# Shaping a minibinder for the AHL15 PPC domain

A single phenylalanine stands out among the aliphatic and polar residues of a site made mostly of β-strands. The site belongs to our target, the PPC domain of Arabidopsis thaliana AT-hook motif nuclear-localized protein 15 (AHL15).

Target sequence: PNSLQSHVLEIATGADVAESLNAFARRRGRGVSVLSGSGLVTNVTLRQPAASGGVVSLRGQFEILSMCGAFLPTSGSPAAAAGLTIYLAGAQGQVVGGGVAGPLIASGPVIVIAATFCNATYERLPIEEEQQQEQPLQLE

Starting binder: SEEEKLVEVMKKVFEQYPEILDELIKMAKKSGPDDDVVASLHPNKDGSVLVELEVNGKVQKKYYLRLEN

The two are predicted to dock like this:
Amino acid sequence: PNSLQSHVLEIATGADVAESLNAFARRRGRGVSVLSGSGLVTNVTLRQPAASGGVVSLRGQFEILSMCGAFLPTSGSPAAAAGLTIYLAGAQGQVVGGGVAGPLIASGPVIVIAATFCNATYERLPIEEEQQQEQPLQLE
Amino acid sequence: SEEEKLVEVMKKVFEQYPEILDELIKMAKKSGPDDDVVASLHPNKDGSVLVELEVNGKVQKKYYLRLEN
């Protein structure tokens, strides 16, 4: 069906926002799209589009103005976090944004609104390590 | 993609009707940690959308909306 579900995620102070979203996507087995976020983050590292691929580290606390991006359930690496774009307000009112290029640590509670999709044809059968012992179901 | 289109529609819903987002957040905070609180989006061909706020698969509120470009 053509349905989309939105969820409210509360990310605790001290937790990595991008890693929490990645874990949510893996736990649900679905792609996750970030619609919005709010709260405070600290010591953010950003990829700046205009800086010729440069990476900028921002010290201190920043307020989330907006964020968007997507997480896939098969991605368990920091590369999934690289798909997250965020805009921040600094203490002096400056606005800075870019792709998240490192840890994104909540310095107060962070609320994220995330969407998942009902994939009518999508099916994944995990190869064991986790649950099954050995002869897994084969789907061809 | 179809998924990107649905995401854009949901963003417009929350932008144009912030009270729906506020209600979703309120419902999520009122619910227990094991409750599944979601907003489901069902766009129609005429540009209108149906948004349903659900708890554990049961619809609690419905909104029939028109979106502006």

Every structure and binding effect here is computed by a structure prediction model, not measured.

## 1. V7I and P43L

Problem: What happens with V7I in the binder's first helix and P43L in its first strand?

Solution: The pair is predicted to improve binding and is kept. Binder Ile7 retains target Phe117 and trades Leu35 for Leu4 and Ser33. Where proline makes no steady contact, binder Leu43 pairs its backbone with target Asn2. Proline lacks an amide hydrogen, so removing it may help the strands pair, though either mutation could explain the gain.

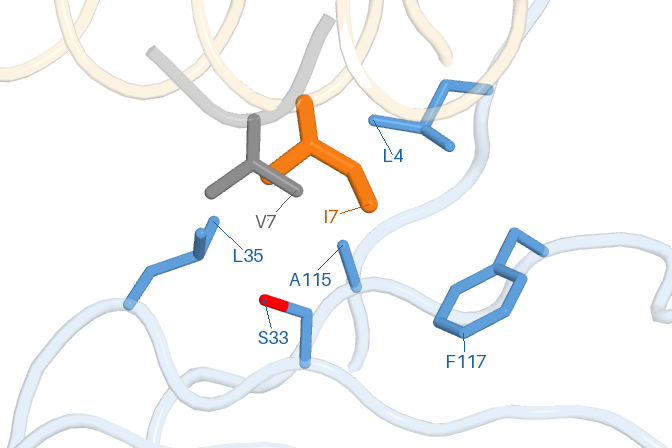
V7I is shown with target Leu4, Ser33, Leu35 and Phe117, the old side chain gray, the new orange and the target blue. In every panel, a dashed line is a polar contact in that particular model; the text counts only contacts that most of the models share.

## 2. V38Q and S40A

Problem: How does the first strand take V38Q and S40A?

Solution: Predicted binding is far weaker, so both are dropped. In the running best, binder Val38 rests against target Gln5 and His7, while binder Ser40 grazes Leu4 and Gln5. The mutant cannot be placed reliably, leaving the cause open.

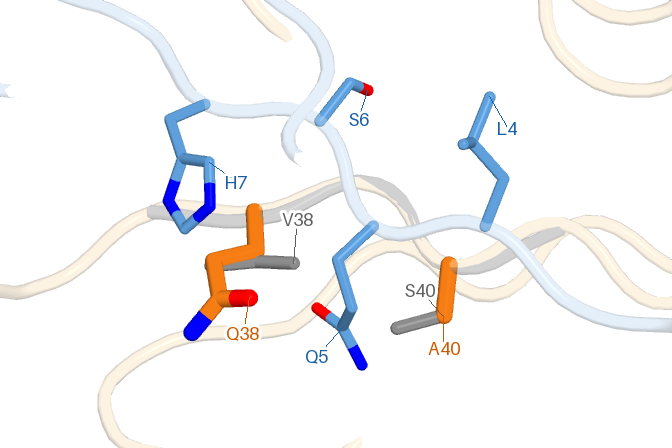
V38Q and S40A appear beside target Leu4 through His7.

## 3. V38F, L41F and E54N

Problem: What about two first-strand aromatics, V38F and L41F, with E54N in the second strand?

Solution: This design is expected to reduce affinity sharply and is discarded. It replaces binder Val38, Leu41, which lies against and pairs with target Leu4, and Glu54, which brushes target Gln5. The rings may crowd the paired strands, but there is no dependable complex to check.

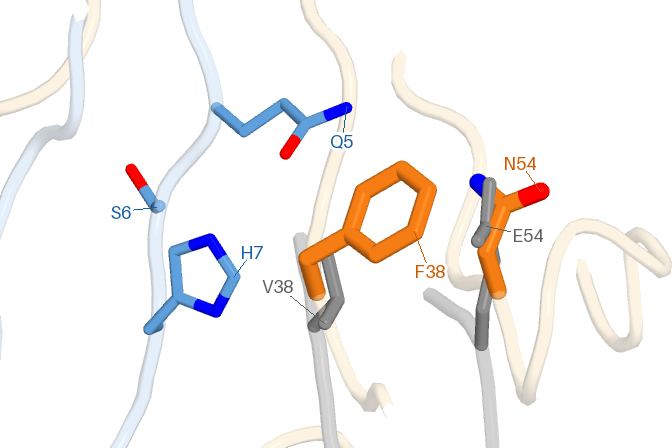
V38F and E54N are drawn with target Gln5, Ser6 and His7.

## 4. L21K

Problem: What does a charge do in the second helix, through L21K?

Solution: Predicted binding is stronger, giving a new running best. Like the leucine, binder Lys21 leans on target Ile113. Binder Ile25 now joins it, and binder Ala39 adds a hydrogen bond to target Ser6. Lysine's hydrocarbon stem plausibly preserves packing while its charged tip reaches water.

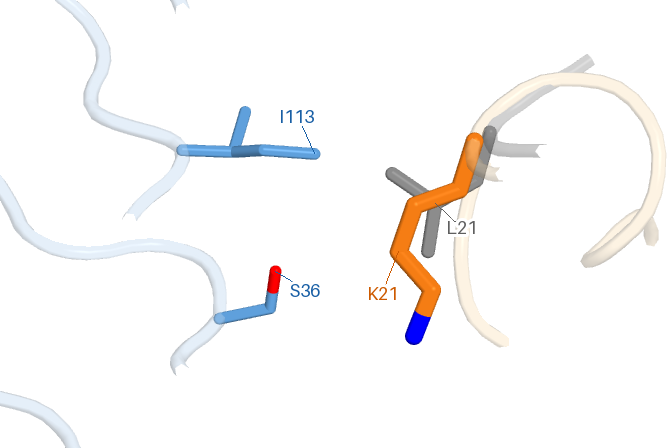
L21K is shown with target Ser36 and Ile113.

## 5. E3D and S40N

Problem: Suppose E3D shortens a first-helix acid and S40N gives the first strand an amide. What follows?

Solution: Together they are expected to enhance affinity, and both stay. Binder Asp3 keeps target Phe117 but loses glutamate's contacts with Cys118. Binder Asn40 hydrogen-bonds to target Gln5, which serine only grazes, and this may outweigh the loss.

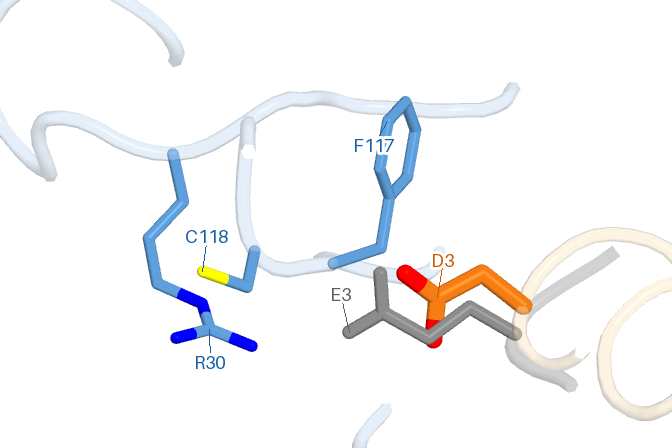
E3D appears with target Arg30, Phe117 and Cys118.

## 6. I7Y and A39Q

Problem: How do larger side chains fare, with I7Y in the first helix and A39Q in the first strand?

Solution: They are predicted to impair binding severely, and neither stays. Binder Tyr7 hydrogen-bonds to the backbone of target Val34 but gives up Leu4 and Phe117. Position 39 keeps its backbone pairing, while binder Asp36 loses its salt bridge to target Arg28. Bulk at either position may shift the binder.

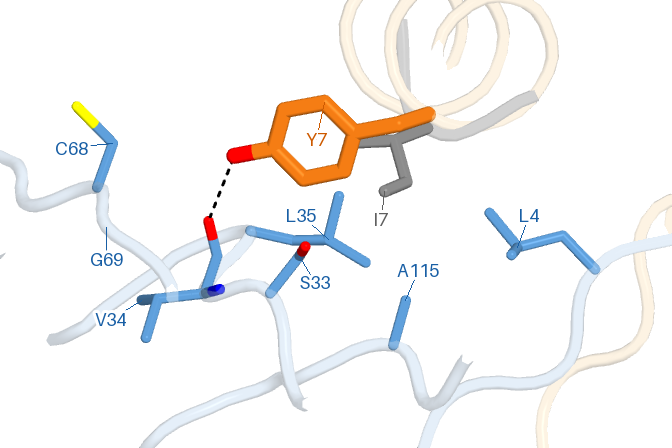
I7Y is drawn with target Leu4, Ser33, Val34 and Leu35.

## 7. K29Y and L43T

Problem: What comes of K29Y in the second helix and L43T in the first strand?

Solution: Predicted binding is essentially unchanged, so the running best stands. Binder Tyr29 settles against target Ile111, which lysine hardly reaches, but binder Ile25 loses that contact. Binder Thr43 adds hydrogen bonds to target Asn2. Extra contacts need not bring a net gain.

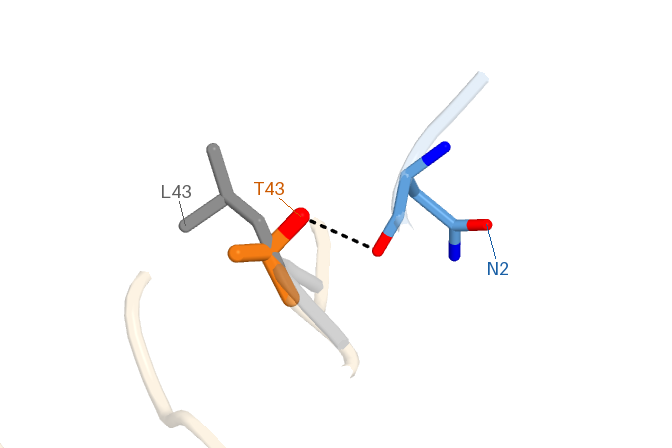
L43T is shown beside target Asn2.

## 8. D36L and A39Y

Problem: And D36L in a binder loop, with A39Y in the first strand?

Solution: Expected affinity falls steeply, and both are rejected. No trustworthy complex emerges. Leucine cannot reproduce aspartate's salt bridge with target Arg28, and tyrosine may not fit where alanine pairs with target Ser6.

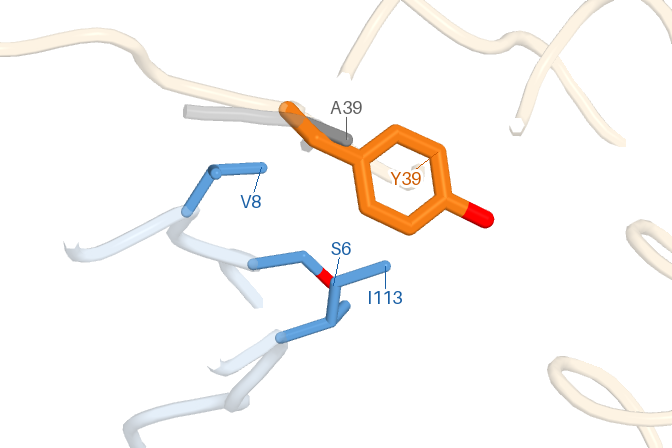
A39Y appears with target Ser6, Val8 and Ile113, the old binder laid onto the new pose.

## 9. M10H, V38T and L50T

Problem: What does added polarity do, through M10H in the first helix, V38T in the first strand and L50T in the second?

Solution: Predicted binding is slightly stronger, and all three carry forward. Binder His10 retains methionine's packing against target Leu4 and Leu35 and adds a hydrogen bond to Ser6. Binder Thr38, branched like valine, touches target His7 as well as Gln5. Position 50 makes no steady contact before or after, so the other two mutations seem likelier contributors.

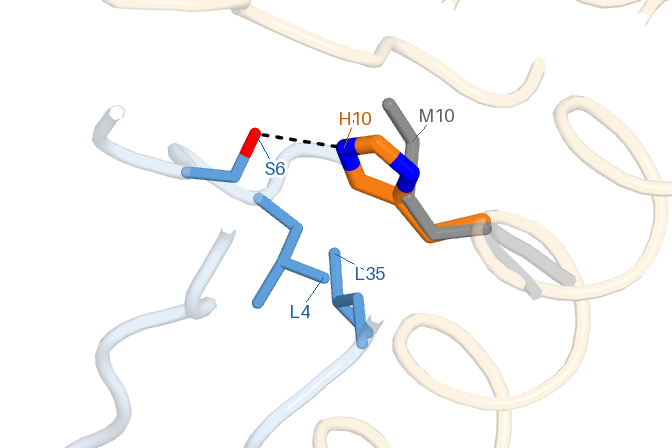
M10H is drawn with target Leu4, Ser6 and Leu35.

## 10. D36E and N40D

Problem: What if D36E lengthens the loop's acid and N40D puts another in the first strand?

Solution: Expected affinity holds about level, and neither is adopted. Binder Glu36 keeps the bridge to target Arg28 and adds a hydrogen bond to His7. Binder Asp40 bonds to target Gln5 as asparagine does, so both seem to fill their predecessors' roles.

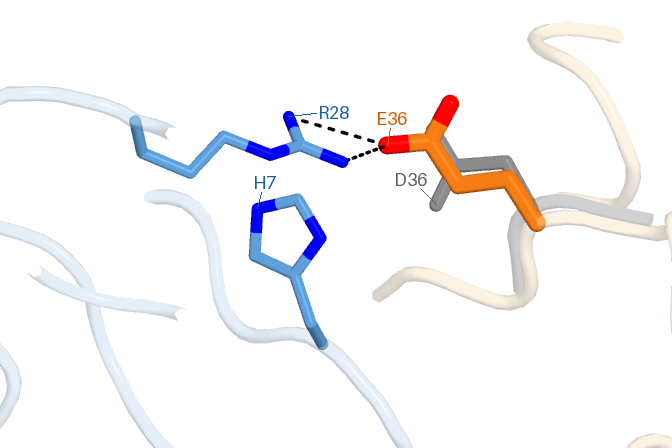
D36E is shown with target His7 and Arg28.

## 11. F14L and L24F

Problem: F14L and L24F move a ring from the first helix to the second. Does its location matter?

Solution: The swap is predicted to improve binding and becomes the running best. Binder Leu14 still covers target Leu35 and Ile113. Binder Phe24 keeps target Val8 and Ile113 and also reaches Ser6 and His7, suggesting that a broad ring is more useful here.

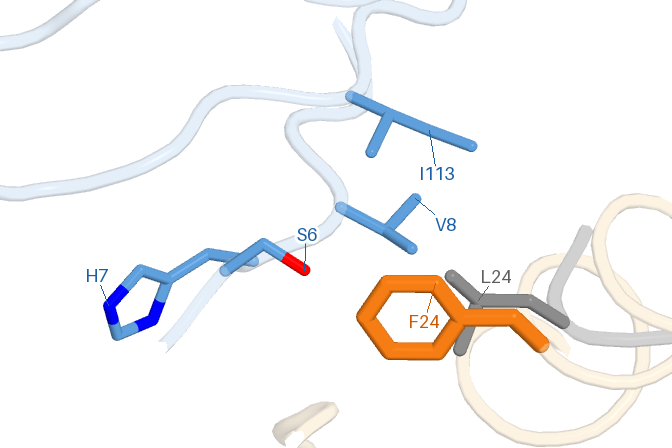
L24F appears with target Ser6, His7, Val8 and Ile113.

## 12. F24Y and A39G

Problem: What happens when F24Y adds a hydroxyl to that ring and A39G removes a methyl from the first strand?

Solution: Predicted binding scarcely moves, and the running best remains. Binder Tyr24 keeps the ring's packing and adds hydrogen bonds to target Ser6 and His7, perhaps merely replacing bonds to water. Binder Gly39 still pairs with target Ser6.

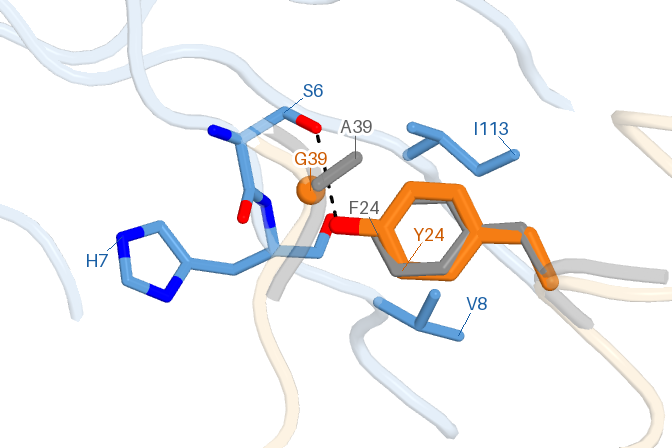
F24Y and A39G are drawn with target Ser6, His7, Val8 and Ile113.

## 13. L41W

Problem: How does the first strand respond to L41W alone?

Solution: The mutation is expected to reduce affinity greatly and is dropped. Binder Trp41 keeps its backbone pairing and gains contacts along target Leu4, Gln5 and Ser6. However, binder Leu6 and Ile7 lose target Leu4, and binder His10 loses its bond to target Ser6. The large indole probably displaces the first helix.

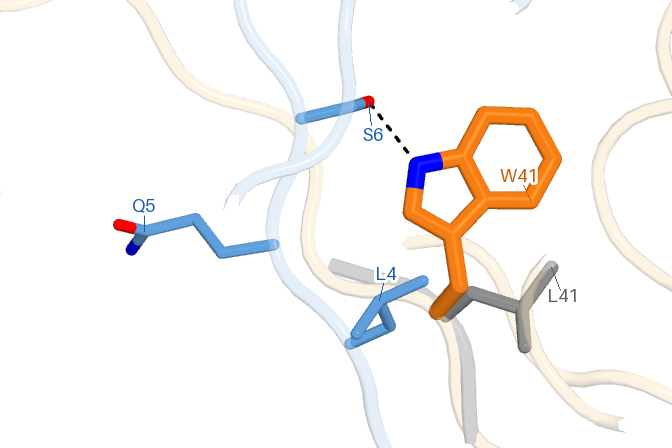
L41W is shown with target Leu4, Gln5 and Ser6.

## 14. H42L and L43S

Problem: What do H42L and L43S do farther along that strand?

Solution: Predicted binding is much the same, so neither is kept. Binder Leu42 packs against target Ser3, which histidine only skims, and binder Ser43 preserves the pairing with target Asn2. Binder Asn40 loses its bond to target Gln5, possibly offsetting any gain.

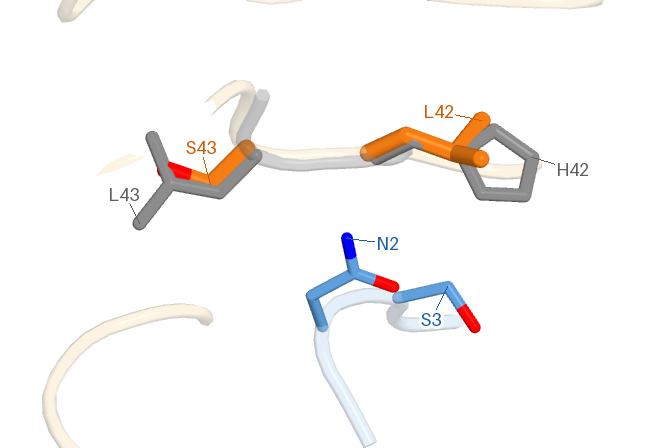
H42L and L43S appear beside target Asn2 and Ser3.

## What this target wants

Design 11 is the overall best, with a confidently modelled interface and far stronger predicted binding than the start. It carries E3D, V7I, M10H, F14L, L21K, L24F, V38T, S40N, P43L and L50T.

Final binder: SEDEKLIEVHKKVLEQYPEIKDEFIKMAKKSGPDDDVTANLHLNKDGSVTVELEVNGKVQKKYYLRLEN

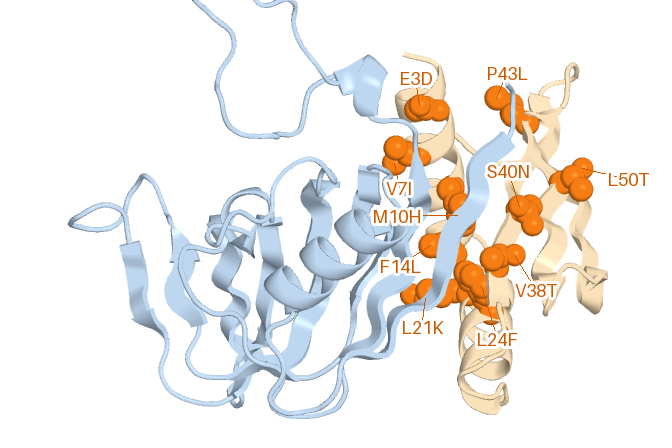
The final complex shows the target in pale blue, the binder in pale orange and the mutated side chains as orange spheres.

The predictions favor a binder strand whose positions 39, 41 and 43 pair with the backbone of target Ser6, Leu4 and Asn2. It appears to suit branched valine or threonine at 38, a small residue at 39, a partner for target Gln5 at 40 and leucine at 41. Leucine, threonine and serine all preserve the pairing at 43.

In the helices, they favor covering target Leu4, Val8, Leu35, Ile113 and Phe117. Binder Asp3, aliphatic Leu6, Ile7, Leu14 and Ile25, hydrogen-bonding His10, long-stemmed Lys21 and aromatic Phe24 share that work.

They disfavor tryptophan at binder position 41. Less certainly, because these mutations come in combinations, they argue against proline at 43, tyrosine at 7, losing the acid at 36 and bulk at 38 or 39.